Scientist: The target is an acyl carrier protein from Streptomycetaceae: MEDVYTRLVELLTSTFGLDADSISPTSTLSALELDSLALVELSVAAQEEFEVSIEDNEMEPESTVGQAAEIISQKMVTVR

The starting antibody Fv, numbered sequentially along each chain, is: VH: QVQLQQPGTELVNPGASLKMSCKTSGYDFTKYLIHWVKQTPGQGLEWIGAIYPGNGGTSYSQKFKGKATLTTDTSSSTAYMQLSSLTSEDSAVYYCARLFFFEGVYWGQGTSVTVSS VL: QIVLTQSPSSLAVSVGEKVTLSCKSSQSLLLSSSTDSALAWYQQKSGRSPKLLLHWASIRASGVPDRFTGSGSGTDFTLTISSVKAEDLAVYYCQQYYVSPLTFGGGTKLEIK

Folding the sequences together gives this model.
Amino acid sequence: MEDVYTRLVELLTSTFGLDADSISPTSTLSALELDSLALVELSVAAQEEFEVSIEDNEMEPESTVGQAAEIISQKMVTVR
Amino acid sequence: QVQLQQPGTELVNPGASLKMSCKTSGYDFTKYLIHWVKQTPGQGLEWIGAIYPGNGGTSYSQKFKGKATLTTDTSSSTAYMQLSSLTSEDSAVYYCARLFFFEGVYWGQGTSVTVSS
Amino acid sequence: QIVLTQSPSSLAVSVGEKVTLSCKSSQSLLLSSSTDSALAWYQQKSGRSPKLLLHWASIRASGVPDRFTGSGSGTDFTLTISSVKAEDLAVYYCQQYYVSPLTFGGGTKLEIK
Repeated sequence: MEDVYTRLVELLTSTFGLDADSISPTSTLSALELDSLALVELSVAAQEEFEVSIEDNEMEPESTVGQAAEIISQKMVTVR
Repeated sequence: QVQLQQPGTELVNPGASLKMSCKTSGYDFTKYLIHWVKQTPGQGLEWIGAIYPGNGGTSYSQKFKGKATLTTDTSSSTAYMQLSSLTSEDSAVYYCARLFFFEGVYWGQGTSVTVSS
Repeated sequence: QIVLTQSPSSLAVSVGEKVTLSCKSSQSLLLSSSTDSALAWYQQKSGRSPKLLLHWASIRASGVPDRFTGSGSGTDFTLTISSVKAEDLAVYYCQQYYVSPLTFGGGTKLEIK
């Protein structure tokens, strides 16, 4: 969780100029003022950063940053 | 109405293998990890590992590598854990759980495994 | 791996009393750039599976009464039951999900006098 959450916050700050101190696991994407185009851009960036596929309904305005990190973390489980 | 259903009790001989099921319903089985947890009076709750049914990926606690094997059958929405080379130390209650905190946490009822002496 | 130490191991209280349960982590559970910690609390009644009470140290799960509150950050965490009811008889576990492997505390058994 920690590594994924930290990297997701870095994407939000680097891609959208958000202040990292204003982001928490309970922040909704809409509360961070990300519109529908920004959510598509975030989805693309996250799929590239984490090498996972993200479906249309997995990053919505009502999603929290913590929820998004949980979704990504689940998809990064690999066979060792 | 999310449910994880496990068999209640298993009595097995030392040295045998046991494959136990965790049948899920009420949600998209492929979208969430299934975690497996061992509970004993002496060691409490121990995380065994997890499987992501969407891609079959697994992660294991080092203690349980070689002891536990996690698999899924997406057509029946069922997760499985196989325990090998059973000893009395494997006698425990084993839970499957969906631990996704923002969308709900659900535990199976647990399978009580007794390895006879 | 992260060790979670719970105290006390057991206690007995009367209905209506305030209860404070401790969970201490061997290393910080604090997320980078956040004040939130990756810690959950569970209630387990005899013969039953665990039930989530709190996540992110202080966020109450759906349907959990507001007499259950969580506090603390980093390494020191507290579960408080403001006015104990008879139905609160259980063992209480903390769990970290900061890093793999996931680990649980040893539990605190709460008994009602």

Colleague: Every structure and shift in binding here is a computer prediction, not a measurement.

Scientist: What comes of the first step, VH N55K + VL I59T?

Colleague: Predicted binding is far weaker. VH N55 in CDR-H2 only grazes target K75 and V77, while VL I59 in CDR-L2 rests against target T26. Threonine may give up that packing, but the variant has no reliable pose to show it.

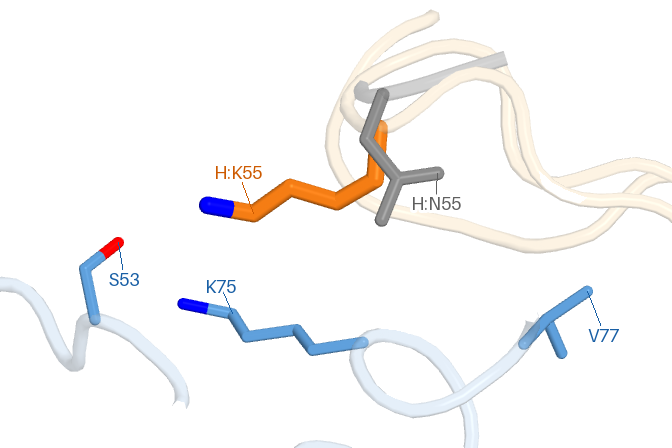
VH N55K is overlaid on the earlier pose near target S53, K75 and V77, with the old side chain gray, the new one orange and target residues blue. These views use one predicted model apiece and draw its polar contacts as dashes; a bond that most other predictions lack is treated as absent in the text.

Scientist: And VH L33Q, in CDR-H1?

Colleague: The modelled interaction gets stronger, making this the incumbent. Leucine lies against target Q74 and V77, and its backbone hydrogen-bonds to Q74. Glutamine loses V77 but keeps the rest, and its amide adds a hydrogen bond to the backbone of Q74. That bond probably explains the gain.

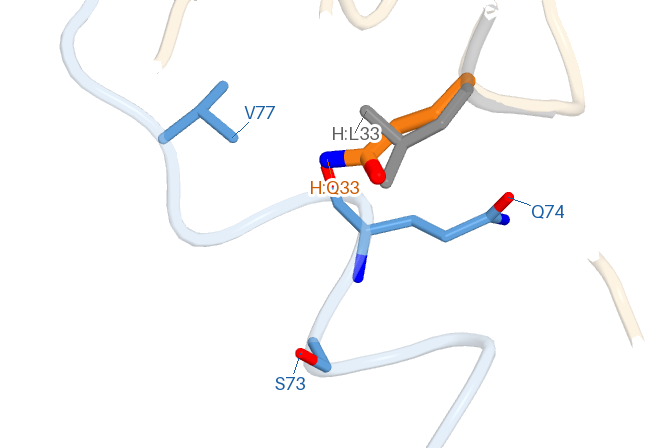
VH L33Q is shown with target S73, Q74 and V77.

Scientist: How does VH K31N + VH F101R compare with that incumbent?

Colleague: The modelled interface deteriorates sharply. The backbones of VH K31 in CDR-H1 and VH F101 in CDR-H3 bond to target Q74 and E70, respectively. New side chains could in principle preserve both bonds, so these contacts don't explain the drop, and the variant can't be placed with confidence.

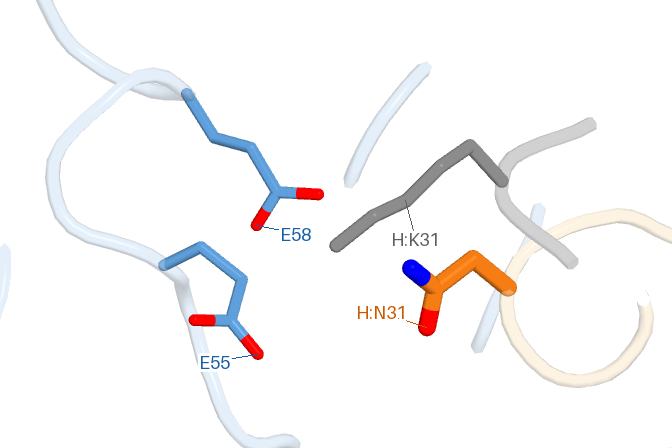
VH K31N appears beside target E55 and E58.

Scientist: What about a larger ring in CDR-L3, VL Y98W?

Colleague: Predicted binding is about the same, so tyrosine stays. Tryptophan keeps the backbone bond and packing with target E2, and adds hydrogen bonds to E2 and M1 and packing against M1. Meanwhile VL L31 loses touch with target E2. Extra contacts need not add up to a gain.

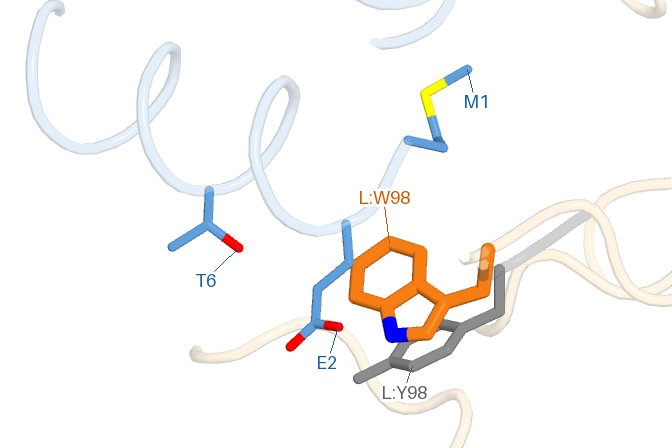
VL Y98W is drawn with target M1, E2 and T6.

Scientist: What does VH F100Q do in CDR-H3?

Colleague: It makes the modelled interaction weaker. Phenylalanine spreads across target Q67, E70, I71 and Q74 on a helix, whereas glutamine offers just a hydrogen bond to Q74. Even polar side chains have carbon stretches for a ring to cover, and that coverage seems worth more than the bond.

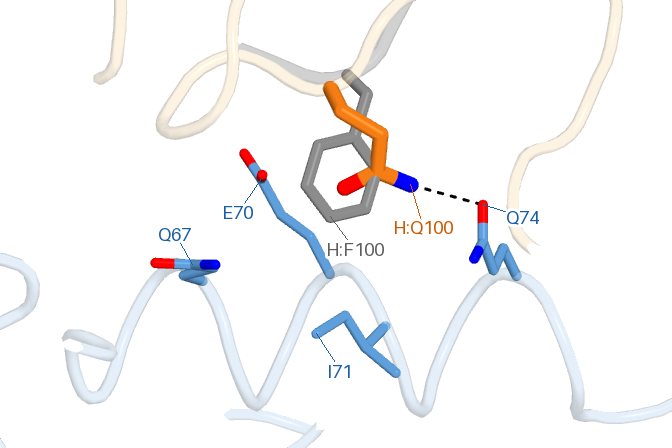
VH F100Q faces target Q67, E70, I71 and Q74.

Scientist: And VH G57W + VL S33M?

Colleague: Predicted binding is much weaker. VH G57 in CDR-H2 skims target V77 to V79, and VL S33 in CDR-L1 skims target V9, A20, D21 and I23. Either site may lack room for more bulk, though no dependable pose supports that guess.

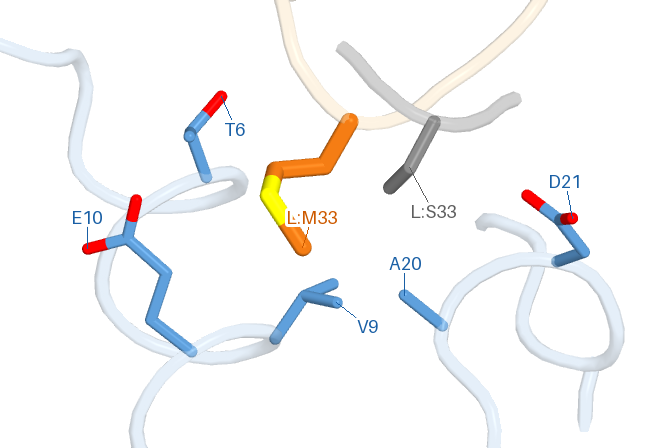
VL S33M is shown near target T6, V9, E10, A20 and D21.

Scientist: How does VH Y52L + VH F100N fare?

Colleague: The modelled interface deteriorates greatly, leaving no trustworthy pose. VH Y52 in CDR-H2 leans on target Q74 and K75, beside the stretch that VH F100 covers. Removing both rings plausibly strips much of the packing from that helix.

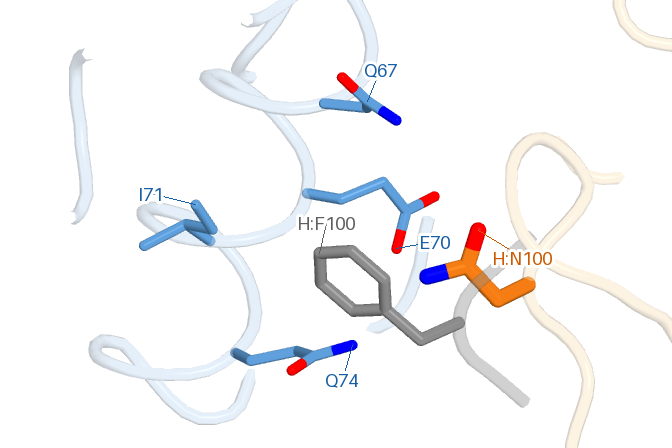
VH F100N appears with target Q67, E70, I71 and Q74.

Scientist: Suppose the step is VH F100W + VL D36E?

Colleague: The modelled interaction gets far weaker. Both changes keep their chemical class but add size, one against the helix around target E70, the other in CDR-L1 against target P25. Crowding at either site is possible, but the variant's placement is uncertain.

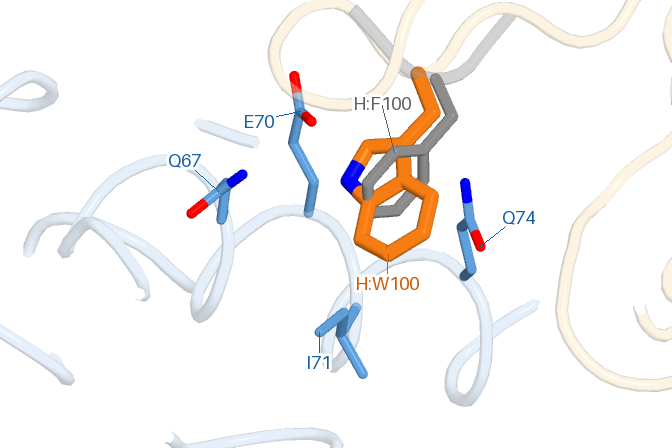
VH F100W is drawn beside target Q67, E70, I71 and Q74.

Scientist: What about VH F101L?

Colleague: The modelled interface holds level, and the incumbent stays. Leucine retains the backbone hydrogen bond to target E70 and adds packing there. This position seems to work mainly through its backbone, so the ring may be dispensable.

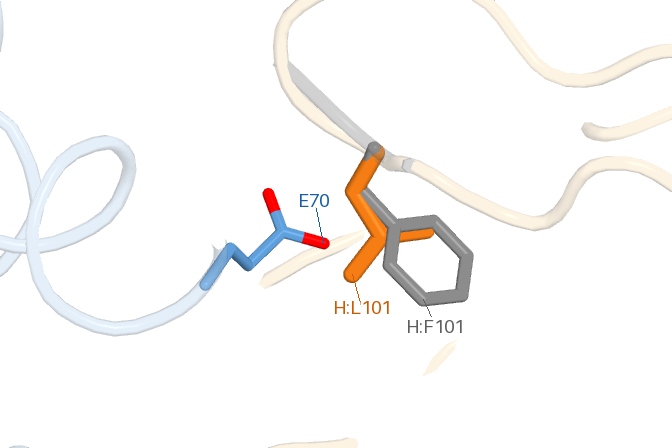
VH F101L sits beside target E70.

Scientist: What happens with VL L31D + VL Y97R?

Colleague: Predicted binding is stronger, and both changes enter the incumbent. In CDR-L1, VL D31 trades leucine's packing on target E2 and Y5 for packing and a hydrogen bond with T6. In CDR-L3, VL Y97 hardly reaches target M1, whereas arginine forms a salt bridge with target E70. VL W56 also gains target Y5, while VL Y98 loses its backbone bond to target E2. The new polar pairings probably help, but neither change is isolated.

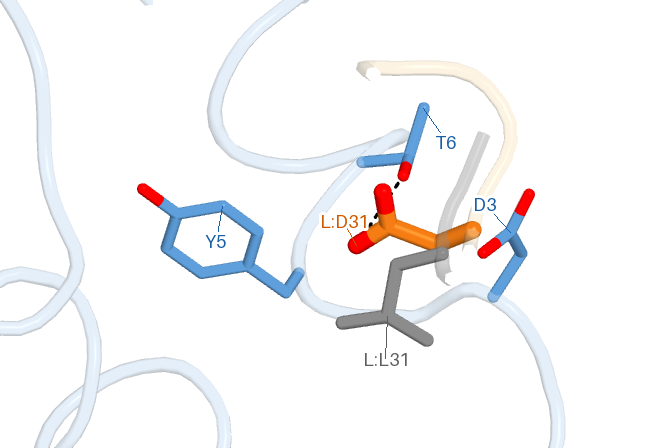
VL L31D is shown with target D3, Y5 and T6, with the old binder overlaid on the new pose.

Scientist: And VH F101I + VH F102Y, in CDR-H3?

Colleague: The modelled interface deteriorates. VH I101 keeps the backbone bond to target E70. VH F102 has its own such bond and packs against target P25, G66 and Q67. Tyrosine loses that bond and shifts its packing from P25 to E70, and VH E103 stops bonding to target Q67. The losses cluster around the tyrosine, though this pair alone can't assign blame.

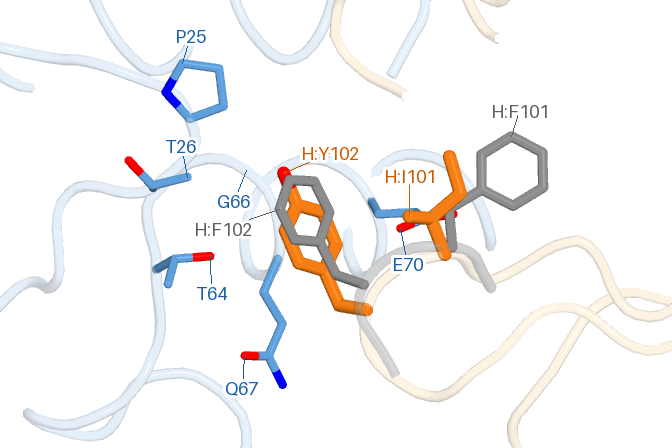
VH F101I + VH F102Y appears with target P25, G66, Q67 and E70.

Scientist: What does VH T58F do in CDR-H2?

Colleague: It leaves predicted binding essentially unchanged and isn't kept. Either residue pairs backbone to backbone with target T78. The ring adds packing on that loop residue, apparently to little effect.

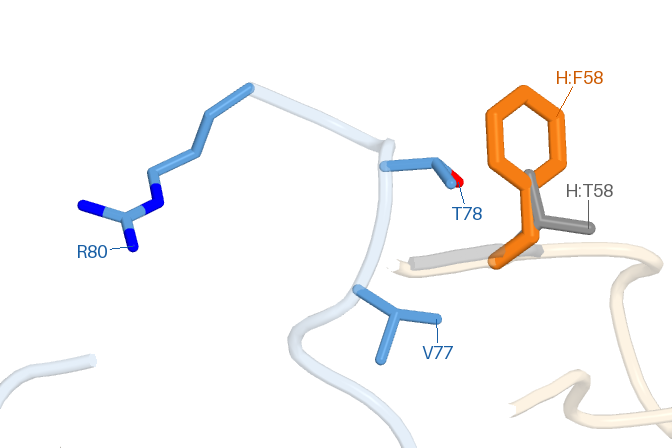
VH T58F is drawn with target V77, T78 and R80.

Scientist: How about VH F100Y + VH F102V?

Colleague: The modelled interaction gets much weaker, and no convincing pose emerges. In the incumbent, these rings cover target P25 and the helix from G66 to Q74. Valine may be too short for its share, or tyrosine's hydroxyl may be hard to accommodate.

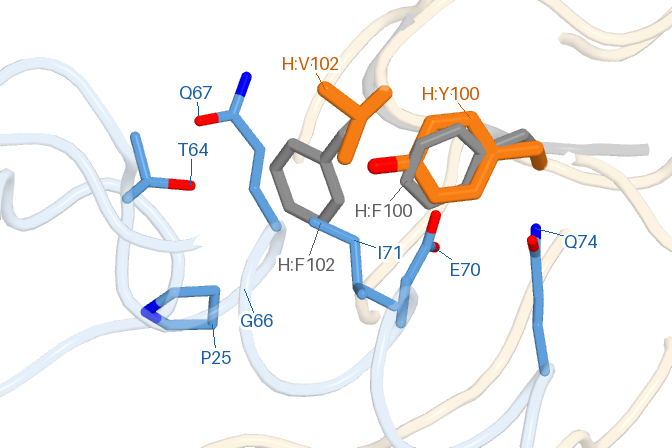
VH F100Y + VH F102V is shown near target P25, G66, Q67, E70, I71 and Q74.

Scientist: And VH Q33H?

Colleague: This single change makes predicted binding far weaker. Glutamine packs against target Q74 and bonds to both its side chain and its backbone. Histidine can also form hydrogen bonds, but its rigid ring probably can't match the amide's reach and angle. There is no reliable pose to confirm that.

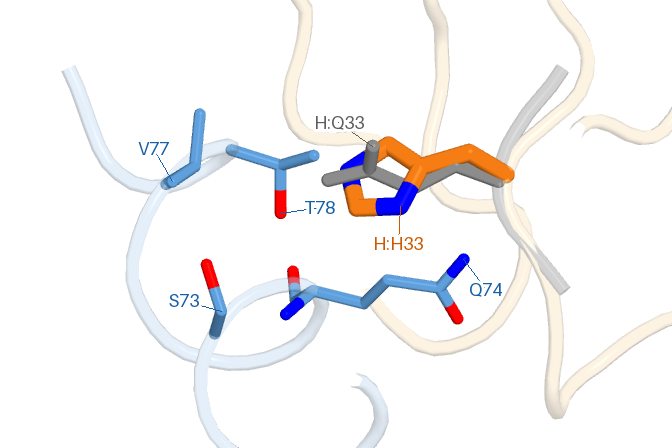
VH Q33H appears beside target S73, Q74, V77 and T78.

Scientist: What does VH F102Y do by itself?

Colleague: The modelled interaction gets weaker. The backbone bond to target E70 survives this time, yet packing again moves from target P25 to E70, and VH E103 again loses its bond to target Q67. The added hydroxyl alone seems enough to unsettle this patch.

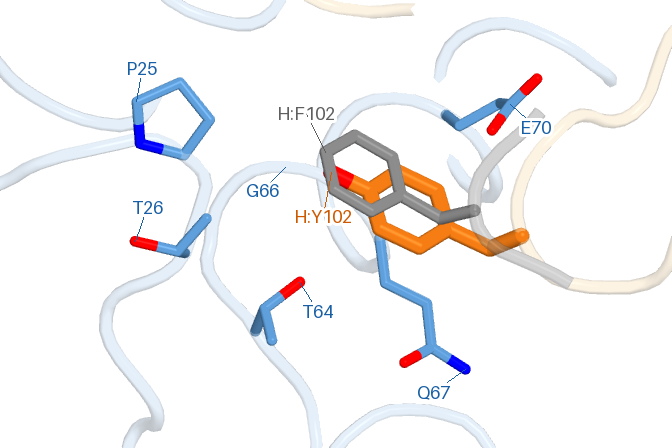
VH F102Y is drawn among target P25, T26, G66, Q67 and E70.

Scientist: What comes of VH E103I + VL D31S?

Colleague: The modelled interface improves, and the incumbent takes both changes. In CDR-H3, VH I103 exchanges glutamate's hydrogen bond to target Q67 for a backbone bond and packing with E70. VL S31 gives up the bond to target T6 and only brushes it. VH F102 gains target T26, and VH F100 swaps target I71 for S73. Shedding negative charge may suit this acidic target, but the two contributions can't be separated.

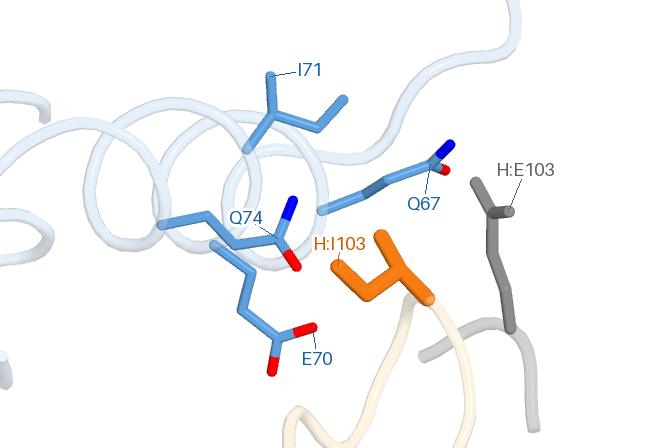
VH E103I is shown with target Q67, E70, I71 and Q74.

Scientist: And VH D28T + VH Q33A, both in CDR-H1?

Colleague: Predicted binding is much weaker. VH position 28 has no lasting target contact with either residue. VH A33 keeps its backbone bond to target Q74 but loses glutamine's side-chain bond and packing, and VH N55 slips off target V79. The missing amide is the likelier cause, although the step doesn't isolate it.

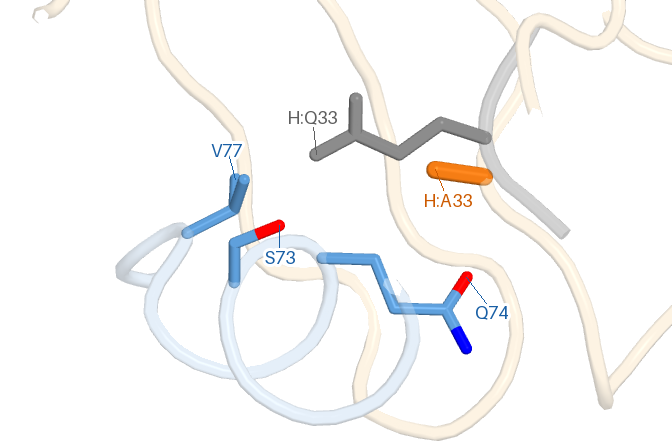
VH Q33A appears with target S73, Q74 and V77.

Scientist: What about VH F102E + VH I103R?

Colleague: The modelled interface deteriorates. VH E102 loses the ring's packing on target P25, T26 and E70, and puts a negative charge close to E70. VH R103 forms no salt bridge and gives up isoleucine's hold on target E70, merely grazing Q67 and I71. Repulsion and lost packing may both contribute.

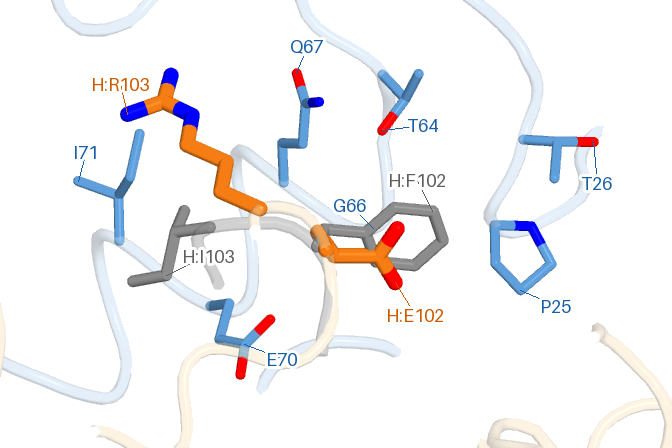
VH F102E + VH I103R is drawn near target P25, T26, Q67, E70 and I71.

Scientist: Which design comes out best overall?

Colleague: The one carrying VH L33Q + VH E103I + VL L31S + VL Y97R. Its predicted binding is far stronger than the starting design's, with moderate confidence in the modelled interface. Its sequence is: VH: QVQLQQPGTELVNPGASLKMSCKTSGYDFTKYQIHWVKQTPGQGLEWIGAIYPGNGGTSYSQKFKGKATLTTDTSSSTAYMQLSSLTSEDSAVYYCARLFFFIGVYWGQGTSVTVSS VL: QIVLTQSPSSLAVSVGEKVTLSCKSSQSLLSSSSTDSALAWYQQKSGRSPKLLLHWASIRASGVPDRFTGSGSGTDFTLTISSVKAEDLAVYYCQQRYVSPLTFGGGTKLEIK

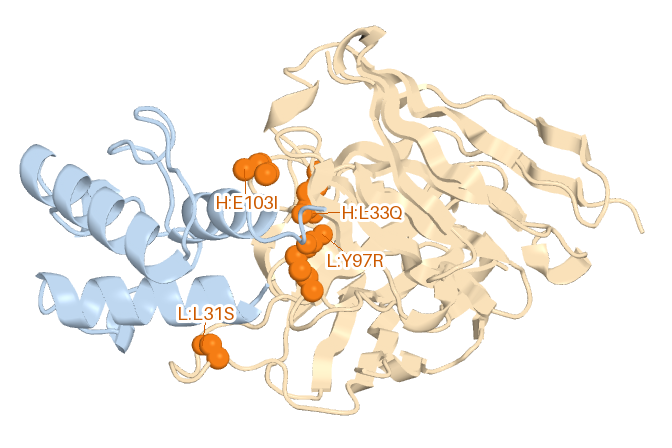
The final complex shows the target in pale blue and the binder in pale orange, with side chains that differ from the start as orange spheres.

Scientist: So what does this target want from a binder?

Colleague: The predictions favor a close fit on the helix bearing target E70 and Q74. That means glutamine at VH 33 to bond with the backbone of target Q74, and phenylalanines at VH 100 and 102 to cover the helix and reach target P25 and T26, with VH Y52 packing alongside. The backbone of VH 101 to 103 holds target E70. Phenylalanine or leucine serves at VH 101, and isoleucine at VH 103 is favored together with serine at VL 31.

VL W56, R97 and Y98 meet the target's N-terminal region. VL R97 arrives as part of a pair and ends up against target M1, so its earlier salt bridge is not a feature to count on.

The predictions disfavor histidine and probably alanine at VH 33, glutamine at VH 100, and a hydroxyl or probably an acid at VH 102. Larger rings at VH 58 and VL 98 add contacts without a predicted gain, so preserving the fit around target E70 and Q74 appears to matter more than adding bulk at the edges.